Designing a minibinder against a group-specific protein from Bacillales

The target was a group-specific protein from Bacillales.

Target sequence: MGHIQTYDWTRNEQASAAKSLREIGIQEKRAVLDADHIIVLLPAGKGSHVELGLALGQGKKVHLYSPNEDVHHLENTTTFYHLPEVDLFIGTLDELIERISIFAT

Starting binder sequence: MKRKAYLFLRFPKDSEELLGTRFLVIGTLIIYVDGEEVYVPVNALINLDKDNITIDEDGNYVASSVIEDEDEEYEVSEDSGIIIIIEDEEEQ

Backbone model:
Amino acid sequence: MGHIQTYDWTRNEQASAAKSLREIGIQEKRAVLDADHIIVLLPAGKGSHVELGLALGQGKKVHLYSPNEDVHHLENTTTFYHLPEVDLFIGTLDELIERISIFAT
Amino acid sequence: MKRKAYLFLRFPKDSEELLGTRFLVIGTLIIYVDGEEVYVPVNALINLDKDNITIDEDGNYVASSVIEDEDEEYEVSEDSGIIIIIEDEEEQ
């Protein structure tokens, strides 16, 4: 039986603070390296953008999602979103999943 | 007080080429609770392993970041490709 490791998303970060920042960083880096596809849900924080950069450098398939057109405004975008290896999609989450599944024939 | 969130990916049937694929989902999931936007940070590695997927009644492949504990019920939205379930846990 397969098992998935994930972060424990909590309202109280004290419940998740048993790990050091170093341990968390190692795990986050490993997850990027282990993944075949990276789905980036905008808006995203600093850590997610570092992971995006790592994914691009590793040649991973990157699906970049924005729920609206803000991603095209100069104050809300970065040049890395517009690289040809980044599949930037604006729409709904259902449409995103459909787009990713387009190669499943 | 502790909360856990479980992230699900729901792929349509005919996604057999994605079996064995590992997806890292990062960033922010925006959901609506009582008509208000809630921003949920996500960072989850989800493996579409045959041992880790469920087939829903429409034939869709559903994979989750749920770990070893299978005692809790999950609600999977029919209309969402990405689903989050948030549960409160009592402190020990």

Everything said here about structures and binding outcomes was predicted by computation, not measured.

The first candidate carried the binder edits Asp71→Leu + Gly81→Pro, and it ranked about level with the starting design, which remained the current lead. In a binder loop, Gly81 had made a backbone hydrogen bond to target Asp94. Proline gave that up and rested against target Leu93, Asp94 and Ile97 as the pose shifted, perhaps an even trade. Binder position 71 had no lasting contact with either side chain.

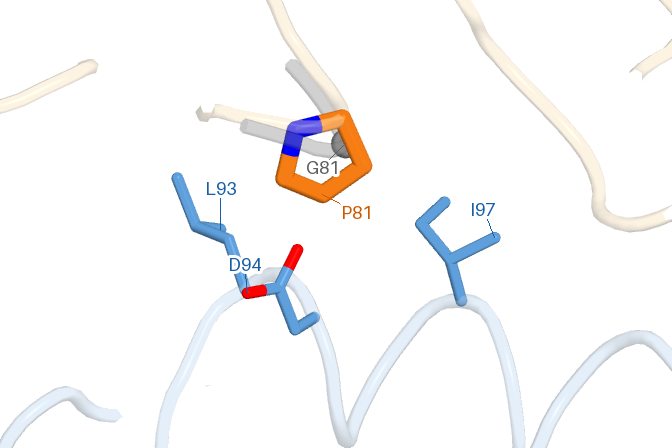
Gly81→Pro is shown with the old side chain in gray, the new one in orange, and target Leu93, Asp94 and Ile97 in blue. Dashes in these pictures mark polar contacts in a single prediction; the description keeps to bonds found in a majority of the models.

Next came Phe11→His + Gly81→Arg, which scored below the current lead. Phe11, on the binder's first strand, had covered Ile97 and Ile100 of a target helix, whereas the more polar histidine held no steady contact. Binder Arg81 reached target Ile97 and formed a salt bridge with Glu98. The pose moved, separating binder Ile26 from target Ile38 and breaking the hydrogen bond from binder Asn43 to target Glu51. Lost hydrophobic cover was a plausible cause, though neither edit was tested alone.

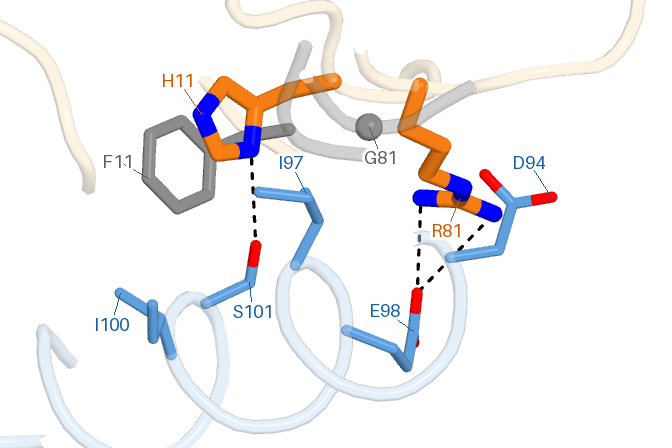
Gly81→Arg + Phe11→His are shown with target Asp94, Ile97, Glu98, Ile100 and Ser101.

Glu17→Ser + Glu70→Ser left the ranking essentially unchanged. Both edits removed negative charge from binder loops. Glu17 had only grazed target Thr105, and serine similarly brushed Ala104 and Thr105, while binder position 70 stayed out of the interface. Neither glutamate appeared to contribute much.

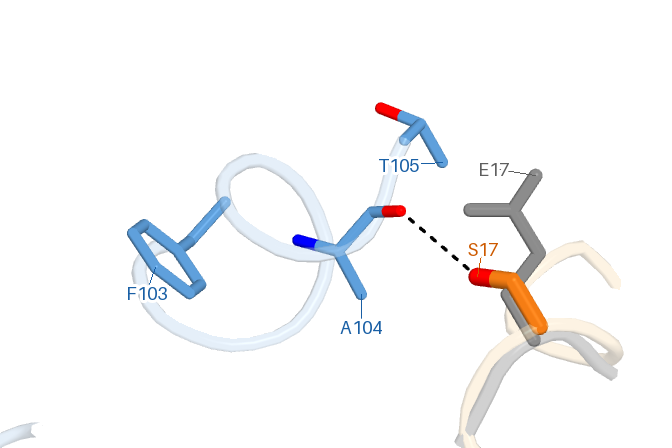
Glu17→Ser is shown beside target Phe103, Ala104 and Thr105.

With Arg3→Lys + Lys4→Asp, the candidate again scored about the same as the current lead. Early in the binder's first strand, Arg3 had a faint contact with target Trp9 that lysine did not keep. The charge reversal at binder position 4 involved no steady contact. Although the pose shifted, there seemed to be little to lose here.

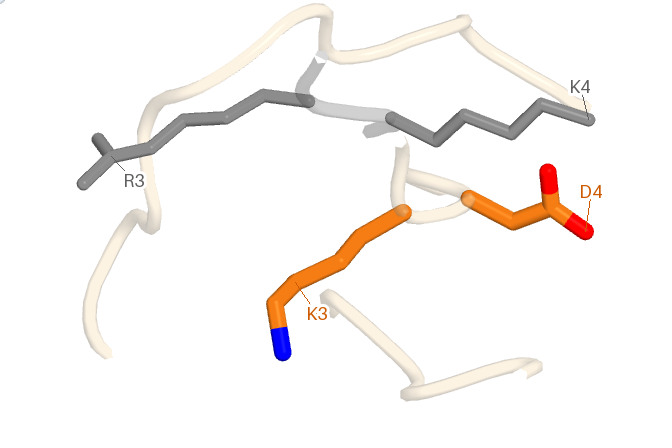
Arg3→Lys + Lys4→Asp are shown with the old binder laid onto the new pose and no target residue near enough to draw.

Lys4→Arg + Glu70→Asp made no real difference to the ranking. Each edit preserved the charge of a binder residue that had no stable hold on the target. Elsewhere, binder Pro12 came away from target Ser101, which suggested that this contact was dispensable.

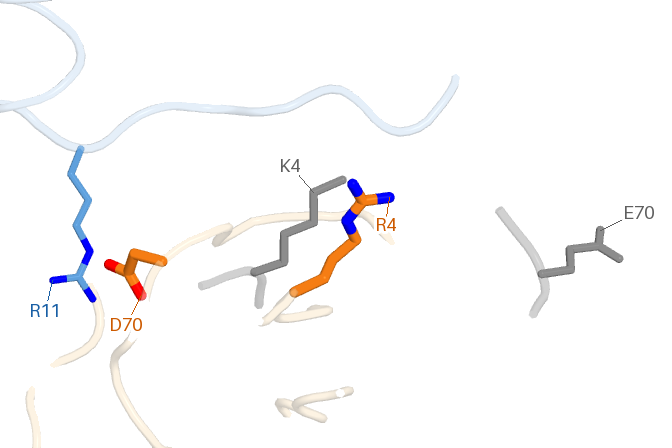
Glu70→Asp + Lys4→Arg appear with target Arg11, with the old binder superimposed on the new pose.

The candidate with Tyr61→Leu + Ile83→Phe ranked better and became the current lead, so both edits were carried forward. These positions lay on the binder's sixth and seventh strands, and neither steadily touched the target before or after. Direct contacts therefore did not explain the gain. The pose did shift, and altered packing within the binder may have changed how it presented its binding surface, but the two edits' contributions could not be separated.

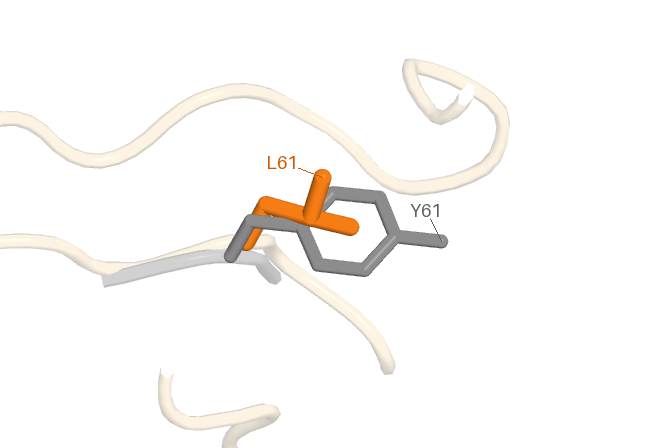
Tyr61→Leu is shown with no target residue close enough to draw.

On that new background, Glu17→Asp + Leu24→Pro scored far below the current lead. Leu24 sat in the binder's second strand, pairing its backbone with target His37 and Ile39 while its side chain nestled against target Ala31, Val32 and Ile38. Proline kept those side-chain contacts and added Ala35, but lost the backbone bond to His37. Binder Arg22 also lost its bond to that histidine, and binder Phe23 and Pro12 left target Ile100 and Ser101, respectively.

Proline has no amide hydrogen to donate, so disrupted strand pairing was the likely cause, especially as other edits at binder position 17 were tolerated. In the shifted pose, binder Asp17, Leu9 and Leu29 settled against target Thr105, Ile97 and Leu93, respectively, evidently without making up the loss.

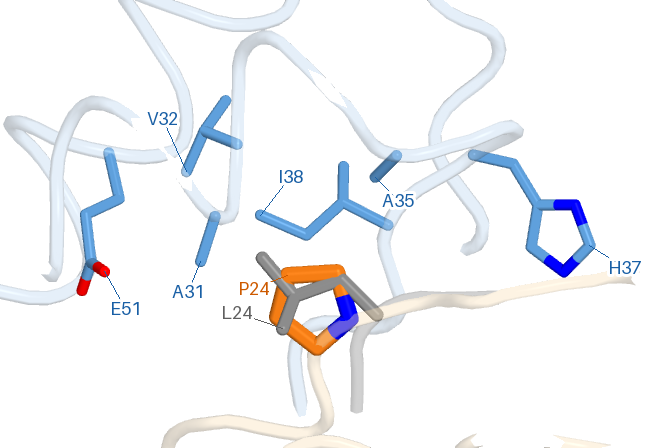
Leu24→Pro is shown among target Ala31, Val32, Ala35, His37, Ile38 and Glu51.

Asp69→Pro + Ile82→Val ranked alongside the current lead. On the binder's seventh strand, Ile82 had leaned on target Leu93 and Ile97, and valine still reached both despite a change in pose. This hydrophobic patch apparently accepted a slightly smaller branched side chain. Binder loop position 69 made no lasting contact in either form.

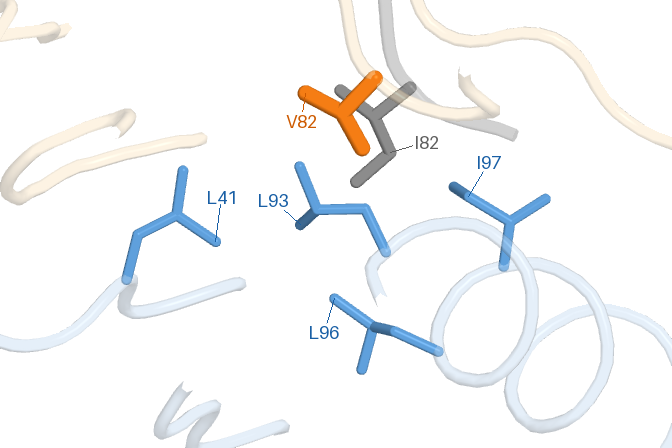
Ile82→Val is shown with target Leu41, Leu93, Leu96 and Ile97.

The ranking also held steady with Lys4→Ala + Glu68→Asp. Glu68, in a binder loop, had formed a salt bridge with target Arg11 while sitting near the like charge of target Asp8. The shorter aspartate did neither, so an attraction and a repulsion may have disappeared together. Binder position 4 remained uninvolved.

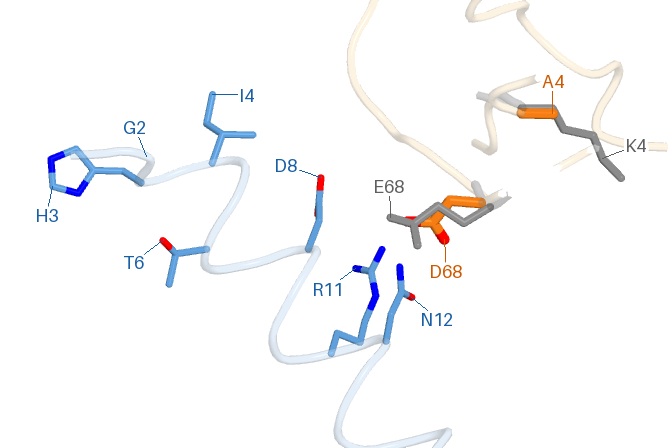
Glu68→Asp + Lys4→Ala appear with target Gly2, His3, Ile4, Thr6, Asp8, Arg11 and Asn12.

Leu18→Thr + Arg22→Phe ranked worse than the current lead. Locally, little was lost: binder loop residue 18 still met target Ser101, and Phe22 on the second strand kept the backbone bonds to target Asp36 and His37 while adding contact with Ala35. However, the pose changed. Binder Val40 and Ile84 came against target Trp9, binder Pro12 left target Ser101, and binder Thr28 lost its backbone pairing with target Pro43. That rearrangement may have been the cost, and either edit could have caused it.

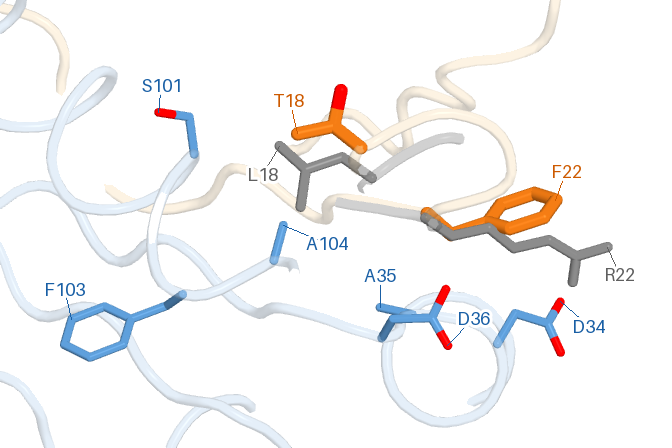
Arg22→Phe + Leu18→Thr are shown with target Asp34, Ala35, Asp36, Ser101, Phe103 and Ala104.

Val25→Ile + Gly81→Ala scored on a par with the current lead. On the binder's second strand, isoleucine lay against target Ile39 and Leu41 just as valine had. Binder Ala81 retained the backbone hydrogen bond to target Asp94 and added packing against Asp94 and Ile97. The pose shifted, but the extra nonpolar bulk brought no evident benefit.

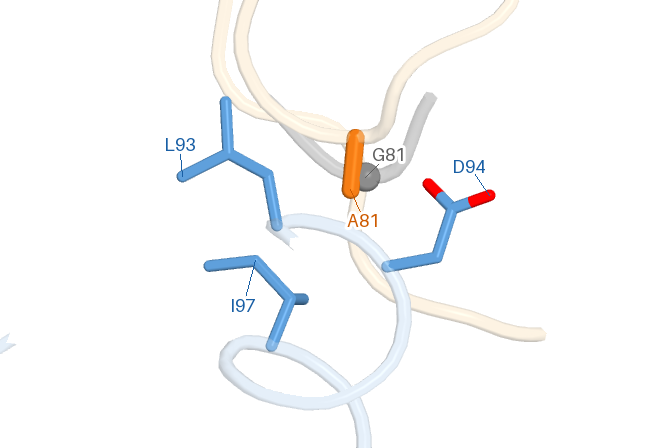
Gly81→Ala is shown beside target Leu93, Asp94 and Ile97.

Then Asn47→Pro + Gly81→Pro scored above the current lead and replaced it, with both edits carried forward. Binder Pro81 again exchanged the hydrogen bond to target Asp94 for contact with Leu93, Asp94 and Ile97, in a shifted pose. Position 47, on the binder's fourth strand, had no steady contact before or after. Proline restricts the backbone and may have steadied a useful shape. Yet Gly81→Pro had brought no gain in the first candidate, with a different partner edit and background, so it could not take the credit alone.

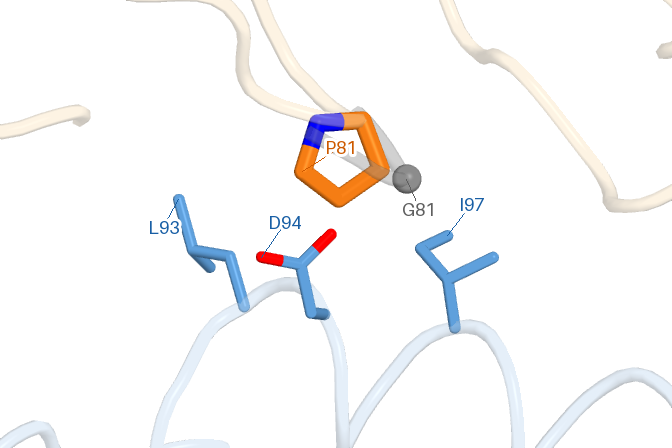
Gly81→Pro is shown against target Leu93, Asp94 and Ile97.

Met1→His + Lys4→Leu ranked about the same as this new current lead. Both positions lay near the binder's amino terminus, and neither engaged the target with its old or new side chain, which was consistent with the unchanged ranking.

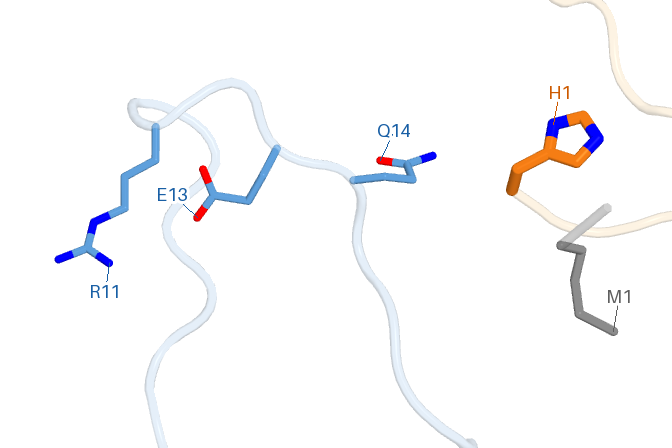
Met1→His is shown with target Arg11, Glu13 and Gln14.

A candidate combining Phe23→Met + Glu68→Val ranked worse. From the binder's second strand, Phe23 had spanned target His37, Ile39 and Ile100, linking a target strand and helix. Methionine reached only His37. As the pose moved, binder Leu18 left target Ser101 and binder Thr21 left target His37. Binder position 68 lost just a glancing contact with target Thr10, so replacing the broad aromatic ring with a flexible chain seemed the likelier cause.

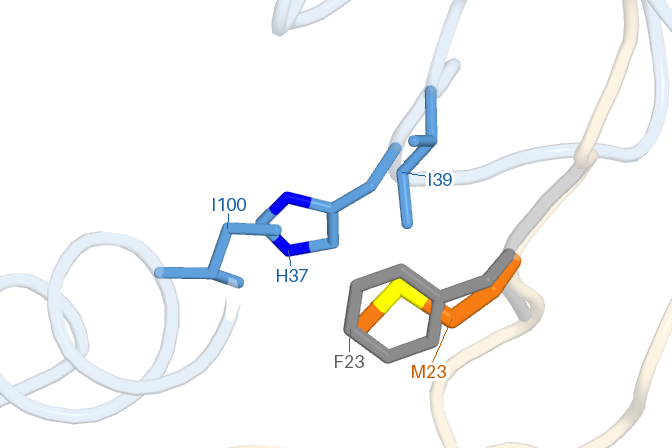
Phe23→Met is shown with target His37, Ile39 and Ile100.

Lys4→Gln + Glu17→Ser scored level with the current lead. Binder Glu17 now rested on target Thr105, whereas serine only skimmed Ala104 and Thr105. Binder Leu18 also lost contact with target Ser101, and binder position 4 still had no partner. This loop's hold on the end of the target appeared to matter little.

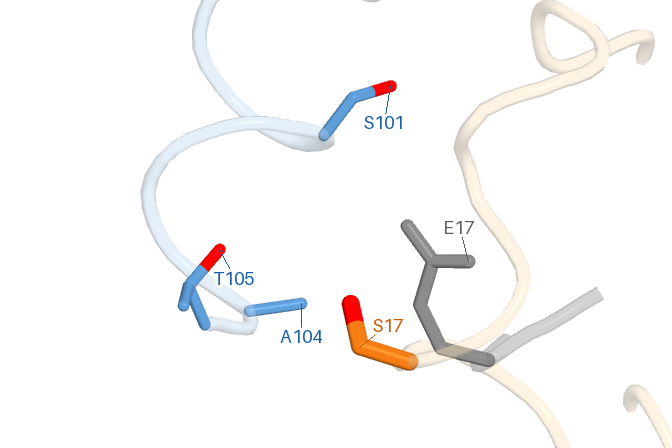
Glu17→Ser is shown near target Ser101, Ala104 and Thr105.

With Glu17→Pro + Glu89→Pro, the ranking hardly moved. The pose shifted, but binder Pro17 kept the contact with target Thr105, and binder position 89 remained free of the target. Both sites were in loops, where proline presumably had no strand pairing to interrupt.

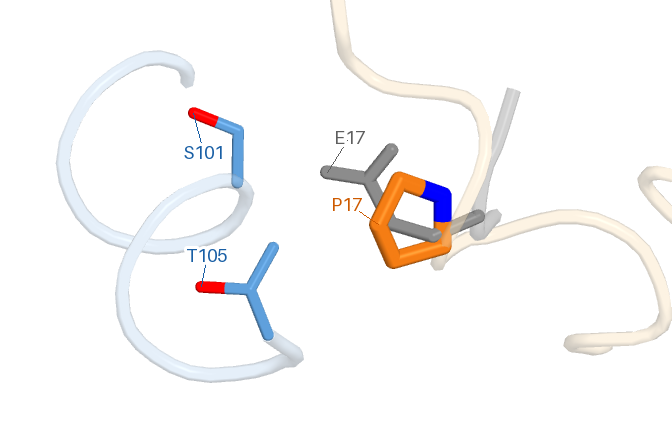
Glu17→Pro is shown with target Ser101 and Thr105.

Val66→Asn + Ile67→Leu came out roughly even with the current lead. These neighbors on the binder's sixth strand made no persistent target contact before or after. The pose changed, but even the polar asparagine seemed to be tolerated there.

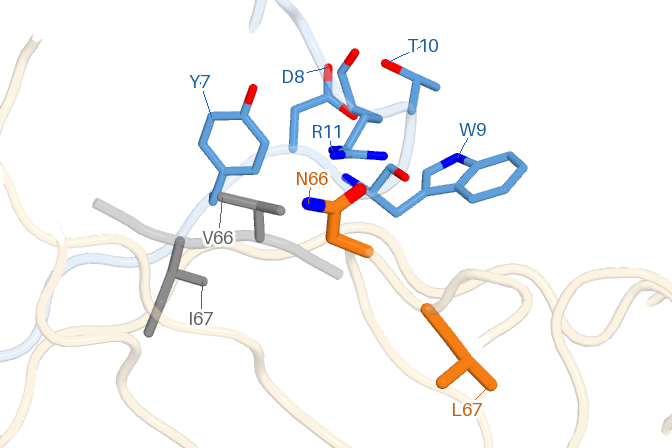
Val66→Asn + Ile67→Leu appear with target Tyr7, Asp8, Trp9, Thr10 and Arg11, with the old binder laid onto the new pose.

Leu24→His + Pro81→Glu scored below the current lead. Binder His24 kept leucine's backbone pairing and its contacts with target Ala31, Val32 and Ile38, even adding a hydrogen bond to target Glu51. In the shifted pose, binder Glu81 still touched target Asp94 and Ile97 and regained the backbone bond to Asp94, but it lost Leu93 and brought a negative charge near that aspartate. A polar ring in a nonpolar site, charge repulsion, or both could have outweighed the added hydrogen bonds.

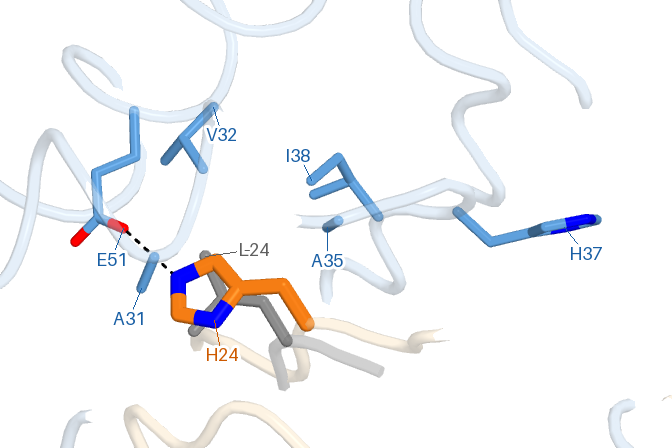
Leu24→His is shown among target Ala31, Val32, Ala35, His37, Ile38 and Glu51.

The best design overall therefore carried Asn47→Pro + Tyr61→Leu + Gly81→Pro + Ile83→Phe. It ranked far better than the starting design, and its interface was predicted with confidence.

Final binder sequence: MKRKAYLFLRFPKDSEELLGTRFLVIGTLIIYVDGEEVYVPVNALIPLDKDNITIDEDGNLVASSVIEDEDEEYEVSEDSPIFIIIEDEEEQ

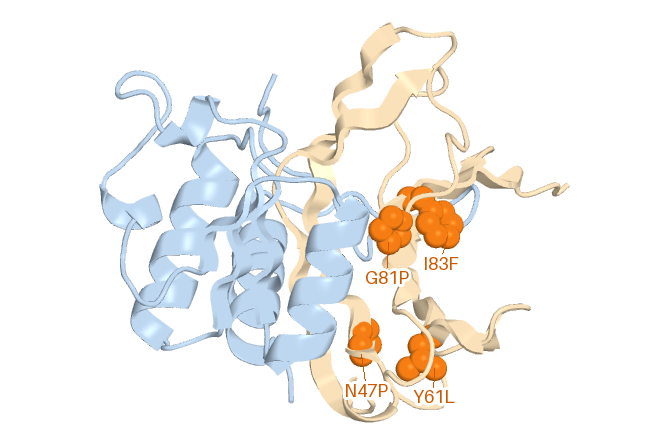
The whole final complex is shown with the target in pale blue, the binder in pale orange, and side chains that differ from the start as orange spheres.

So what did this target want from a binder? The predictions favored a binder strand and adjoining residues, from Arg22 to Thr28, hydrogen bonded along the target backbone from Asp36 to Pro43, with hydrophobic side chains on both faces. On one face, binder Leu24 met target Ala31, Val32 and Ile38, and binder Ile26 met target Ile38 and Val40. On the other, the binder's aromatic Phe23 reached target His37, Ile39 and Ile100, while valine or isoleucine at binder position 25 covered target Ile39 and Leu41. Binder Asn43 added hydrogen bonds to target Glu28 and Glu51, although, like binder Ile26 and Thr28, it was never varied.

The predictions also favored nonpolar cover for the target helix bearing Leu93, Ile97 and Ile100, supplied by binder Phe11, Pro81, and isoleucine or valine at 82. Three of the four retained edits had no steady target contact, which suggested that the supporting fold mattered too. Edits at peripheral binder positions such as 4, 17 and 70 offered little.

The clearest thing to avoid was proline within the pairing strand. Candidates with histidine at binder position 11 or 24, methionine at 23, a charged residue at 81, or Thr18 together with Phe22 also ranked worse, though all of these lessons came from paired edits. For predicted binding, intact backbone pairing and hydrophobic cover appeared to be worth more than an added salt bridge or hydrogen bond.